A nanobody against a pentatricopeptide repeat protein

The binder, a nanobody, covers a patch of helices and connecting loops on a pentatricopeptide repeat-containing protein from Pentapetalae.

Target sequence: MREAMRIFKEIKDAVPNHVTYTTLIYGYCRLNDLESALSLRDSMADKGLYPTVVTYNSILRKLCEGGRIRDANKLLIELGERNIEPDNVTCNTLINAYCKIVDMASALKVKDKMIGAGLKLDQFIQGIDSWVLQGTRYEMR

Starting binder: QVQLQESGGGLVQAGGSLRLSCAASGSISSRNSMGWYRQAPGKQREFVAISNLAGTKYAGSVKGRFTISRDNAKNTVYLQMNSLEPEDTAVYYCNVSRYFIDYWGQGTQVTVSA

Structure prediction before any mutation:
């Protein structure tokens, strides 16, 4: 990935397109280099190019894996301001992040927003109400 | 950006009715939730009603007396409030939820006298 960024900088006359930025952002996310991915996202916006929901989901997943839920929420605000609709992956990523830190109230709020927006739930998400009602310590055996 | 304008509040005697309206400006679709919250003096803001693709939902204290409806062509949500009681006295706030972003109106005062 560092080599790809070097090549990008060396293409002085080329105008990077949406595919170029998206590929590099995905690559940096795969390498756990979230700061480079965010820097490229900012550069993309400066060029009037915006990530797709798939690219946002990649960054979101890495933010959530790192416990950076506050930053994840800021990313979701940006997604909404640009009228990019979240999908099931967006919502599942958030729900999983909240469940991992045992913030079940926030997980249920995301589930309610999925339902209110007409998104279909997978079997794991359909079951989180049962886990909350039964208590995680006792019911997870 | 979404801006919300409530109207229809006022003073009414117990047992009376009011109809609140909230017009939203900006890009709103049927996938976005529209709803009503209220805040009585010295109390926390509380949920009243919501309308979205899953249907409608009401707080228990207003179920059967209040009816939410919406006109998606006008980006407007309504709250028909019947059989009003003094306990319904509050500032009523319109809410629009665009996924993870909530927009709020300035509020409209509803006062129910005994």
């Amino acid at each position: 990935m560092r080599e790809a960024m070097r090549i990008f900088k060396e293409i002085k006359d080329a105008v990077p397109n949406h595919v170029t930025y998206t590929t590099l952002i995905y690559g940096y996310c795969r390498l756990n280099d979230l700061e480079s991915a965010l820097s490229l996202r900012d550069s993309m916006a400066d060029k009037g190019l915006y990530p797709t929901v798939v690219t946002y989901n990649s960054i979101l997943r890495k933010l959530c894996e790192g416990g950076r839920i506050r930053d994840a929420n800021k990313l979701l605000i940006e997604l909404g301001e640009r009228n990019i609709e979240p999908d099931n992956v967006t919502c599942n990523t958030l729900i999983n992040a909240y469940c991992k830190i045992v913030d079940m109230a926030s997980a249920l709020k995301v589930k309610d927003k999925m339902i209110g927006a007409g998104l279909k739930l997978d079997q794991f998400i359909q079951g989180i109400d049962s886990w909350v009602l039964q208590g995680t310590r006792y019911e997870m055996r | 950006q979404v801006q919300l304008q409530e109207s229809g509040g006022g003073l009414v005697q117990a047992g009376g009715s009011l109809r609140l309206s909230c017009a939203a400006s900006g890009s709103i679709s049927s996938r976005n939730s529209m709803g009503w919250y209220r805040q009585a003096p010295g109390k926390q803001r509380e949920f009243v009603a919501i309308s979205n693709l899953a249907g409608t939902k009401y707080a228990g204290s207003v179920k059967g007396r209040f009816t939410i409806s919406r006109d998606n062509a006008k980006n407007t949500v309504y709250l028909q409030m019947n059989s009003l009681e003094p306990e319904d006295t509050a500032v009523y706030y319109c809410n629009v939820s665009r996924y993870f972003i909530d927009y709020w109106g300035q509020g409209t005062q509803v006062t129910v006298s005994a």

Nothing here is measured in a laboratory: structures are modelled, and every outcome is a prediction. Numbering runs sequentially along each chain, without an antibody scheme. Replaced residues belong to the binder, and the residues they touch belong to the target. Each round builds on the reference, the best design so far.

Round 1. Q: Binder Ala54, in CDR2, rests against target Ile115. With tyrosine in its place, is weaker binding predicted? A: Yes, weaker than the starting design, which remains the reference. The model cannot place the variant reliably. A large ring may not fit where a methyl group sits.

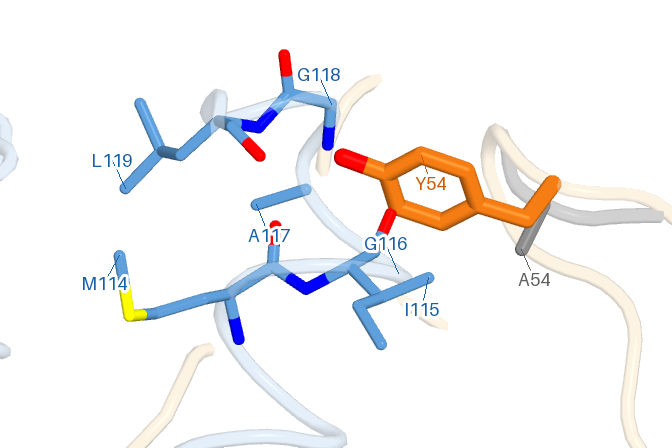
Tyrosine at 54, overlaid on the earlier pose near target Ile115, with the old side chain gray, the new orange and target residues blue. Throughout, dashed lines are the polar contacts of just the one model drawn; some don't hold up in repeat predictions, and the text doesn't count them.

Round 2. Q: Leu53 lies on target Ala117 and Gly118, hydrogen-bonding backbone to backbone with Gly116. Arg98 hydrogen-bonds to Asn83 and the Gly80 backbone, and Asp102 forms a salt bridge with Lys113. Do methionine, asparagine and isoleucine in their respective places make a worse predicted binder? A: Yes, and the reference stays. No dependable pose emerges. Isoleucine cannot keep the salt bridge, though any of the replacements could contribute.

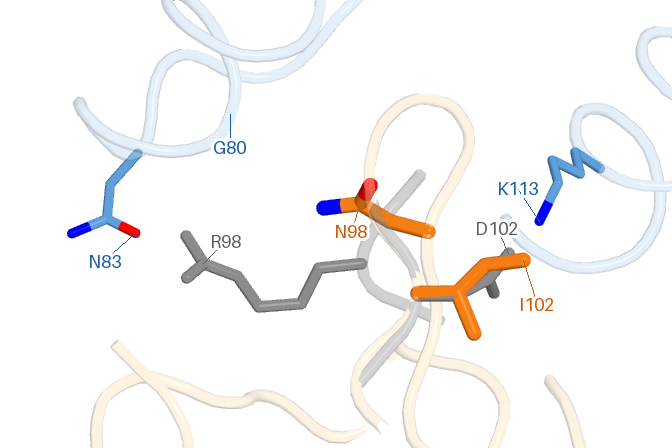
Asn98 and Ile102, overlaid on the earlier pose near target Gly80, Asn83 and Lys113.

Round 3. Q: In CDR3, Phe100 nestles among target Leu76, Pro86, Cys91, Leu94 and Val110, Ile101 touches Ile77 and Gly80, and Asp102 pairs with Lys113. Would glycine, valine and leucine in their respective places be preferred? A: No, the reference is predicted to bind far better. The pose is uncertain, but glycine probably leaves a hydrophobic pocket empty.

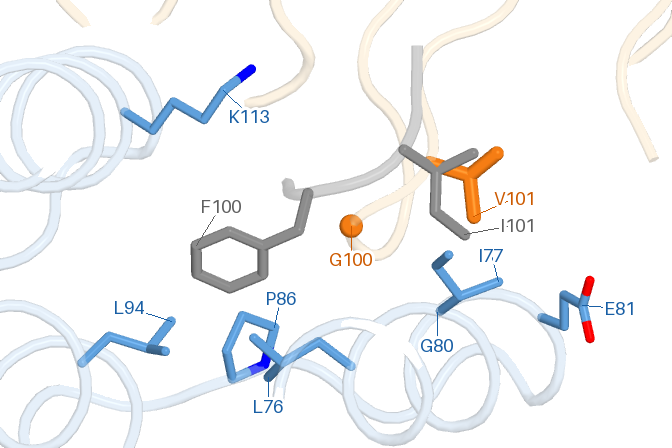
Gly100 and Val101, overlaid on the earlier pose near target Leu76, Ile77 and Pro86.

Round 4. Q: Arg98 bonds to target Gly80 and Asn83, Phe100 fills the Leu76 pocket, and Ile101 meets Ile77. With asparagine, tryptophan and valine in their respective places, is binding expected to weaken? A: Yes, so all are dropped. No convincing pose results, though the shorter side chains at 98 and 101 may miss their partners.

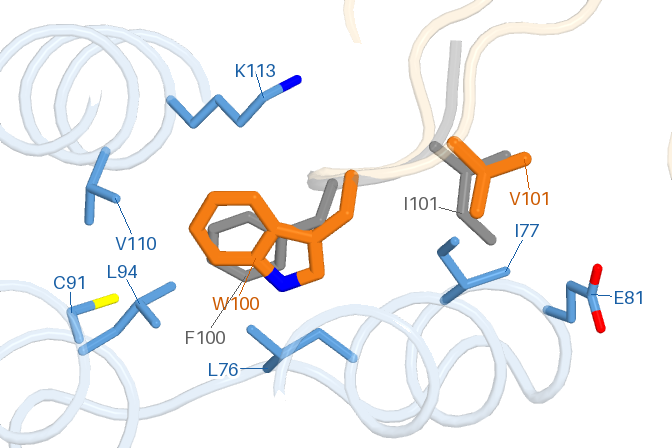
Trp100 and Val101 near target Leu76, Ile77 and Leu94.

Round 5. Q: Ser27, in CDR1, has no consistent target contact. Does histidine in its place make a worse predicted binder? A: No, it fares about the same, and serine stays. Histidine only grazes target Asn83, probably too lightly to matter.

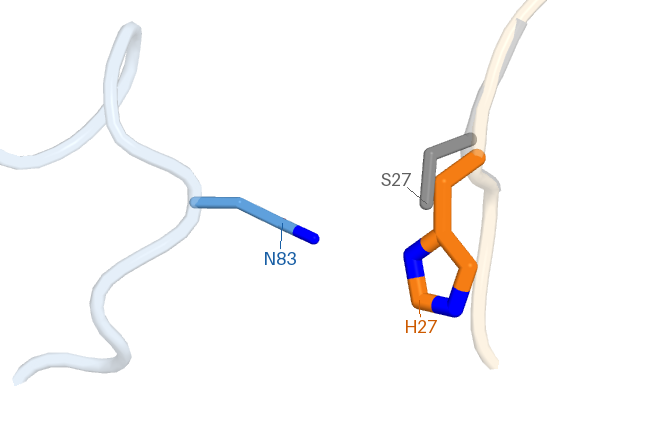
His27 beside target Asn83.

Round 6. Q: Arg31 forms a salt bridge with target Glu85 and bonds to the Ala117 backbone, Ala54 touches Ile115, and Ser97 hydrogen-bonds to Lys113. Would leucine, threonine and proline in their respective places be favored? A: No, the reference keeps the better predicted binding. The pose is unresolved. Leucine and proline cannot make those side-chain bonds, which may contribute.

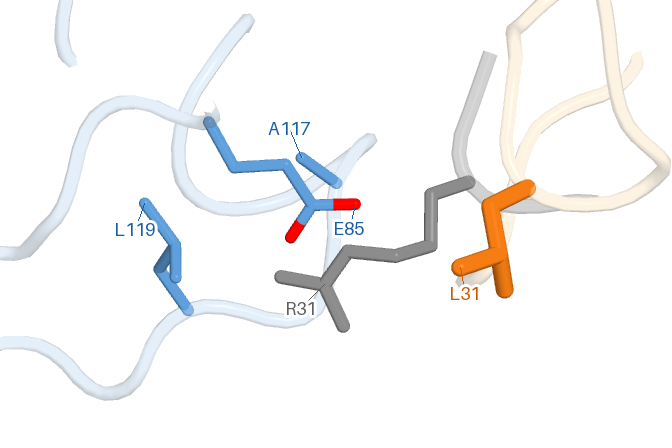
Leu31, overlaid on the earlier pose near target Glu85, Ala117 and Leu119.

Round 7. Q: Tyr99 lies against target Glu85 and Pro86, Phe100 occupies the Leu76 pocket, and Ile101 touches Ile77 and Gly80. With tryptophan in place of both aromatics and leucine in place of Ile101, is weaker binding predicted? A: No, stronger, and this becomes the reference.

Trp99 hydrogen-bonds to Glu85, makes a backbone hydrogen bond with Lys113, and packs against Pro86, Cys91, Lys113, Met114, Ala117 and Leu119. Trp100 touches Leu76, Pro86, Leu94 and Lys113, while Leu101 meets Gly80 and Glu81. Binder Ser97 and Asp102 lose their bonds to Lys113. Broader aromatic packing plausibly outweighs that loss, though no replacement is isolated.

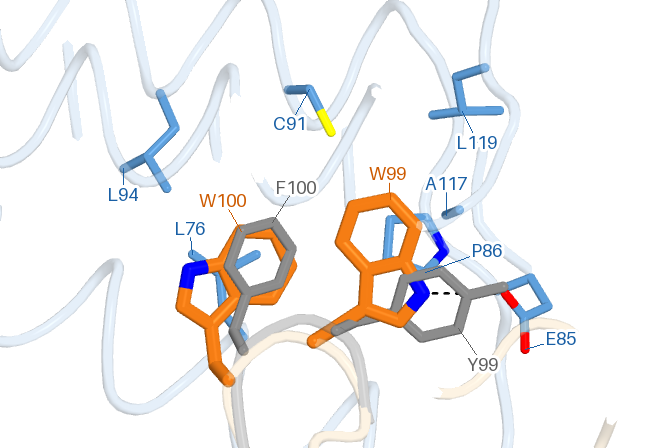
Trp99 and Trp100 among target Leu76, Glu85, Pro86 and Leu119.

Round 8. Q: Arg31 bonds to target Glu85 and Ala117, while Trp99 and Trp100 flank Pro86. Is the binder predicted to be worse with glycine in place of Arg31 and phenylalanine in place of both tryptophans? A: Yes, and the reference stands. Gly31 just brushes Gly116 and Ala117. Phe99 keeps the packing but lacks the ring NH to bond with Glu85, and Phe100 loses Lys113. Losing both links to Glu85 may explain the decline.

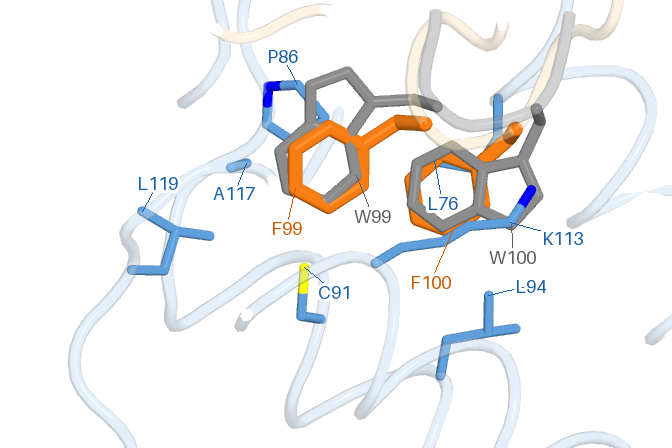
Phe99 and Phe100 near target Leu76, Pro86 and Lys113.

Round 9. Q: Asn52 sits against target Gly116. Would leucine in its place be preferred? A: No, the reference is predicted to bind better. The variant has no trustworthy pose. A small polar side chain may better suit the exposed backbone around a glycine.

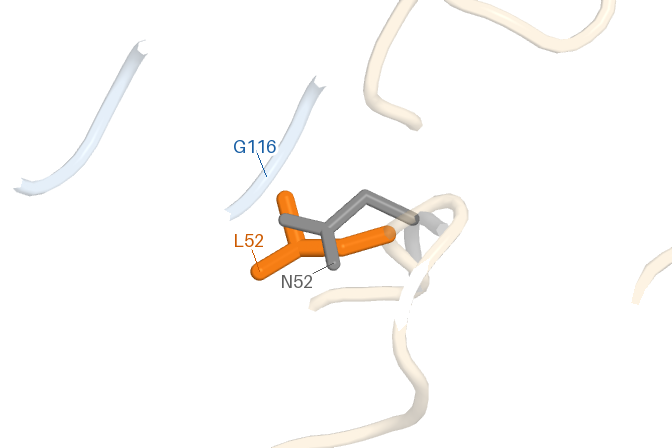
Leu52, overlaid on the earlier pose beside target Gly116.

Round 10. Q: Leu53 follows target Gly116 to Gly118, Ser97 grazes Lys113, and Trp99 bonds to Glu85. With tryptophan, isoleucine and phenylalanine in their respective places, is binding expected to weaken? A: Yes, greatly, and none is kept. The model settles on no pose. Crowding at 53 and the missing ring NH at 99 are possible causes.

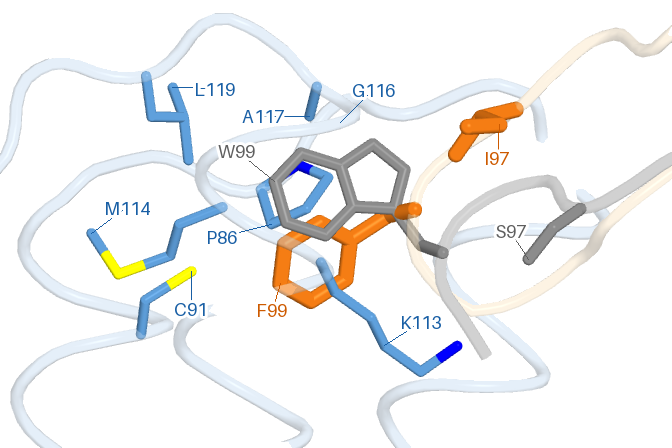
Phe99 and Ile97 near target Pro86, Lys113 and Met114.

Round 11. Q: Ala54 touches target Ile115, Ser97 skims Lys113, and Trp99 spans Pro86 to Leu119. Do glycine, aspartate and arginine in their respective places make a worse predicted binder? A: Yes, far worse, so the reference holds. The pose is unreliable. Putting a charge into the largely nonpolar site of Trp99 is one likely cost.

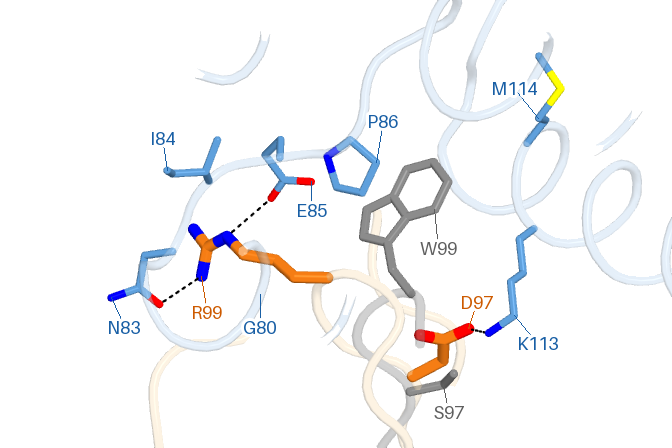
Arg99 and Asp97 near target Glu85, Pro86 and Lys113.

Round 12. Q: Arg31 and Trp99 both bond to target Glu85, and Leu53 lies on Ala117 and Gly118. Would lysine in place of Arg31, tyrosine in place of Leu53 and phenylalanine in place of Trp99 be favored? A: No, the reference has better predicted binding. No firm pose appears. Lysine keeps the charge, but the rings may fit or bond less well.

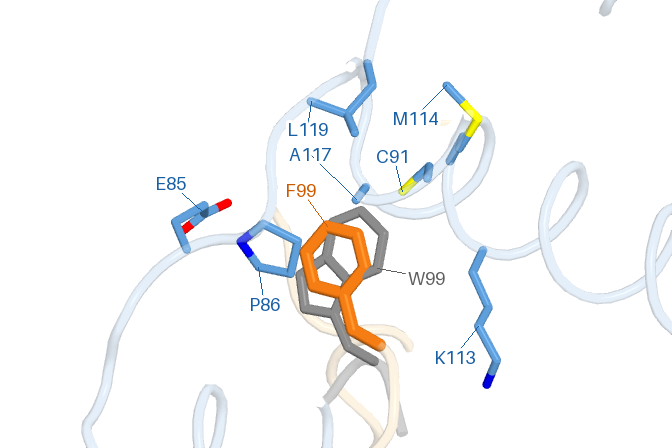
Phe99 near target Glu85, Pro86 and Leu119.

Round 13. Q: Arg98 hydrogen-bonds to target Asn83 and the Gly80 backbone. With lysine in its place, is weaker binding predicted? A: No, stronger, making this the reference. Lys98 keeps only the Asn83 bond, so the contacts do not explain the gain.

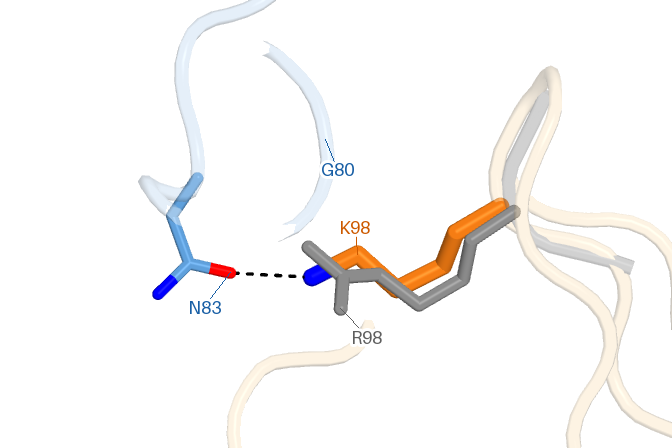
Lys98 beside target Gly80 and Asn83.

Round 14. Q: Leu53 and Ala54 cover target Ile115 to Gly118, and Leu101 now touches Ile77, Gly80 and Glu81. Do glutamate, lysine and valine in their respective places make a worse predicted binder? A: Yes, much worse, and all are discarded. The pose is undetermined, but two charges probably suit that uncharged stretch poorly.

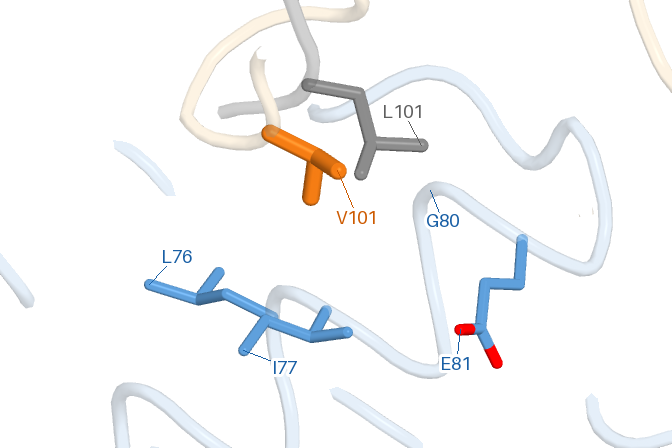
Val101 near target Ile77, Gly80 and Glu81.

Round 15. Q: Leu53 lies along target Gly116 to Gly118, Ala54 meets Ile115, and Lys98 bonds to Asn83. Would threonine, leucine and leucine in their respective places be preferred? A: No, the reference is expected to bind far better. There is no credible pose. Leu98 cannot keep the side-chain hydrogen bond, and Leu54 may be too bulky.

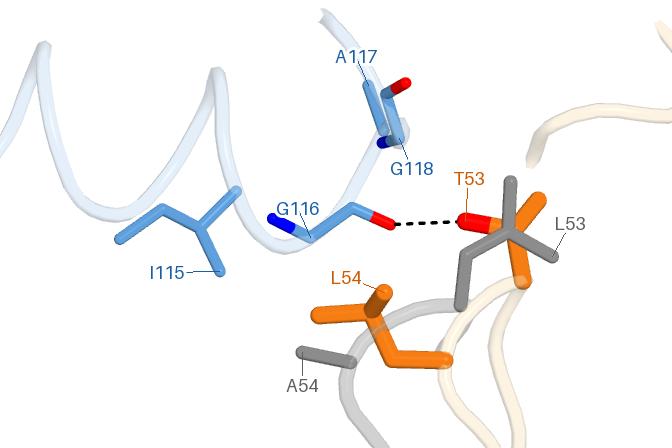
Thr53 and Leu54, overlaid on the earlier pose along target Ile115 to Gly118.

Round 16. Q: Leu53 hydrogen-bonds through its backbone to target Gly116. With proline in its place, is binding expected to weaken? A: Yes, so leucine stays. Pro53 touches Gly116 and Ala117, and binder Ser27 packs against Asn83, but the backbone bond and the Gly118 contact vanish. Proline lacks a backbone NH, which probably accounts for the loss.

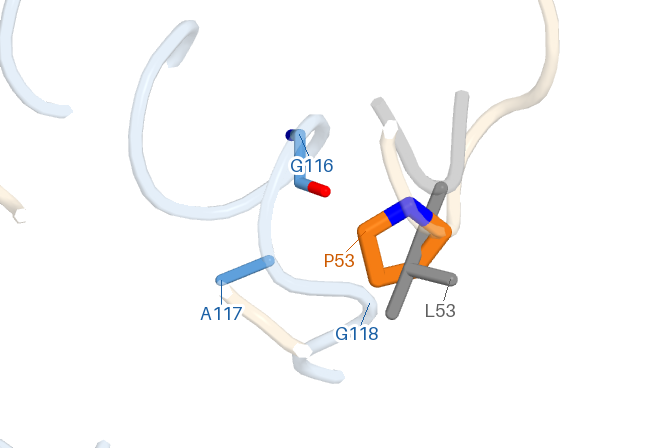
Pro53 beside target Gly116, Ala117 and Gly118.

Round 17. Q: Ser27 now hydrogen-bonds to target Asn83, Leu53 follows Gly116 to Gly118, and Ser97 grazes Lys113. Do histidine, methionine and lysine in their respective places make a worse predicted binder? A: No, a better one, and all are carried forward. His27 packs against Asn83, Met53 preserves leucine's contacts, Lys97 has no consistent partner, and Trp99 loses target Met114. These contacts leave the gain unexplained, and no single replacement can claim it.

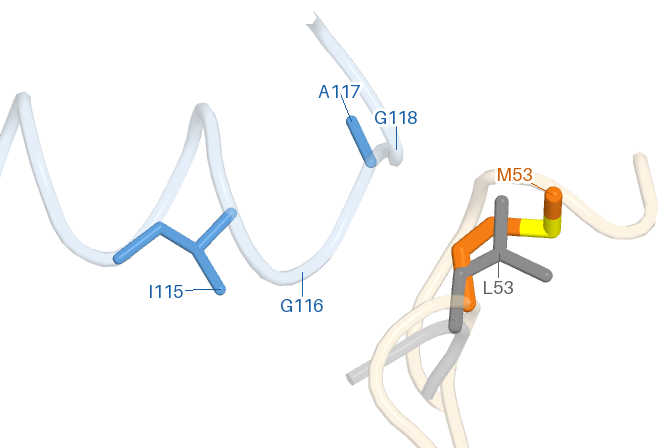
Met53 along target Ile115 to Gly118.

The round 17 design is the best overall. It is predicted to bind far better than the start, with moderate confidence in its modelled interface.

Final binder: QVQLQESGGGLVQAGGSLRLSCAASGHISSRNSMGWYRQAPGKQREFVAISNMAGTKYAGSVKGRFTISRDNAKNTVYLQMNSLEPEDTAVYYCNVKKWWLDYWGQGTQVTVSA

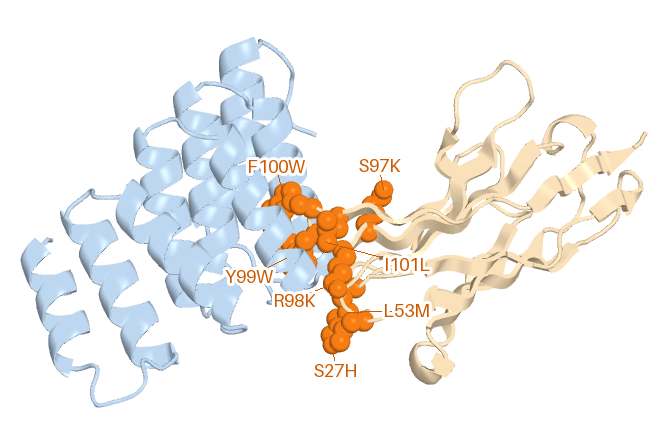
The final complex, with the target pale blue, the binder pale orange and side chains changed from the start as orange spheres.

Against this target, the predictions favor a hydrophobic CDR3 core. Binder Trp99 packs between target Pro86 and Leu119 while bonding to Glu85, Trp100 covers Leu76 and Leu94, and Leu101 lies on the helix bearing Ile77. At the edges, they favor lysine at 98 for target Asn83 and retain arginine at 31 for the Ala117 backbone.

Along target Ile115 to Gly118, they favor asparagine at binder position 52, methionine or leucine with a free backbone NH at 53, and alanine at 54. They disfavor leucine at 52, proline at 53 and tyrosine at 54. Rings or charge at 53, phenylalanine or arginine at 99, glycine at 100 and valine at 101 also look worth avoiding, though each is tried only alongside other replacements.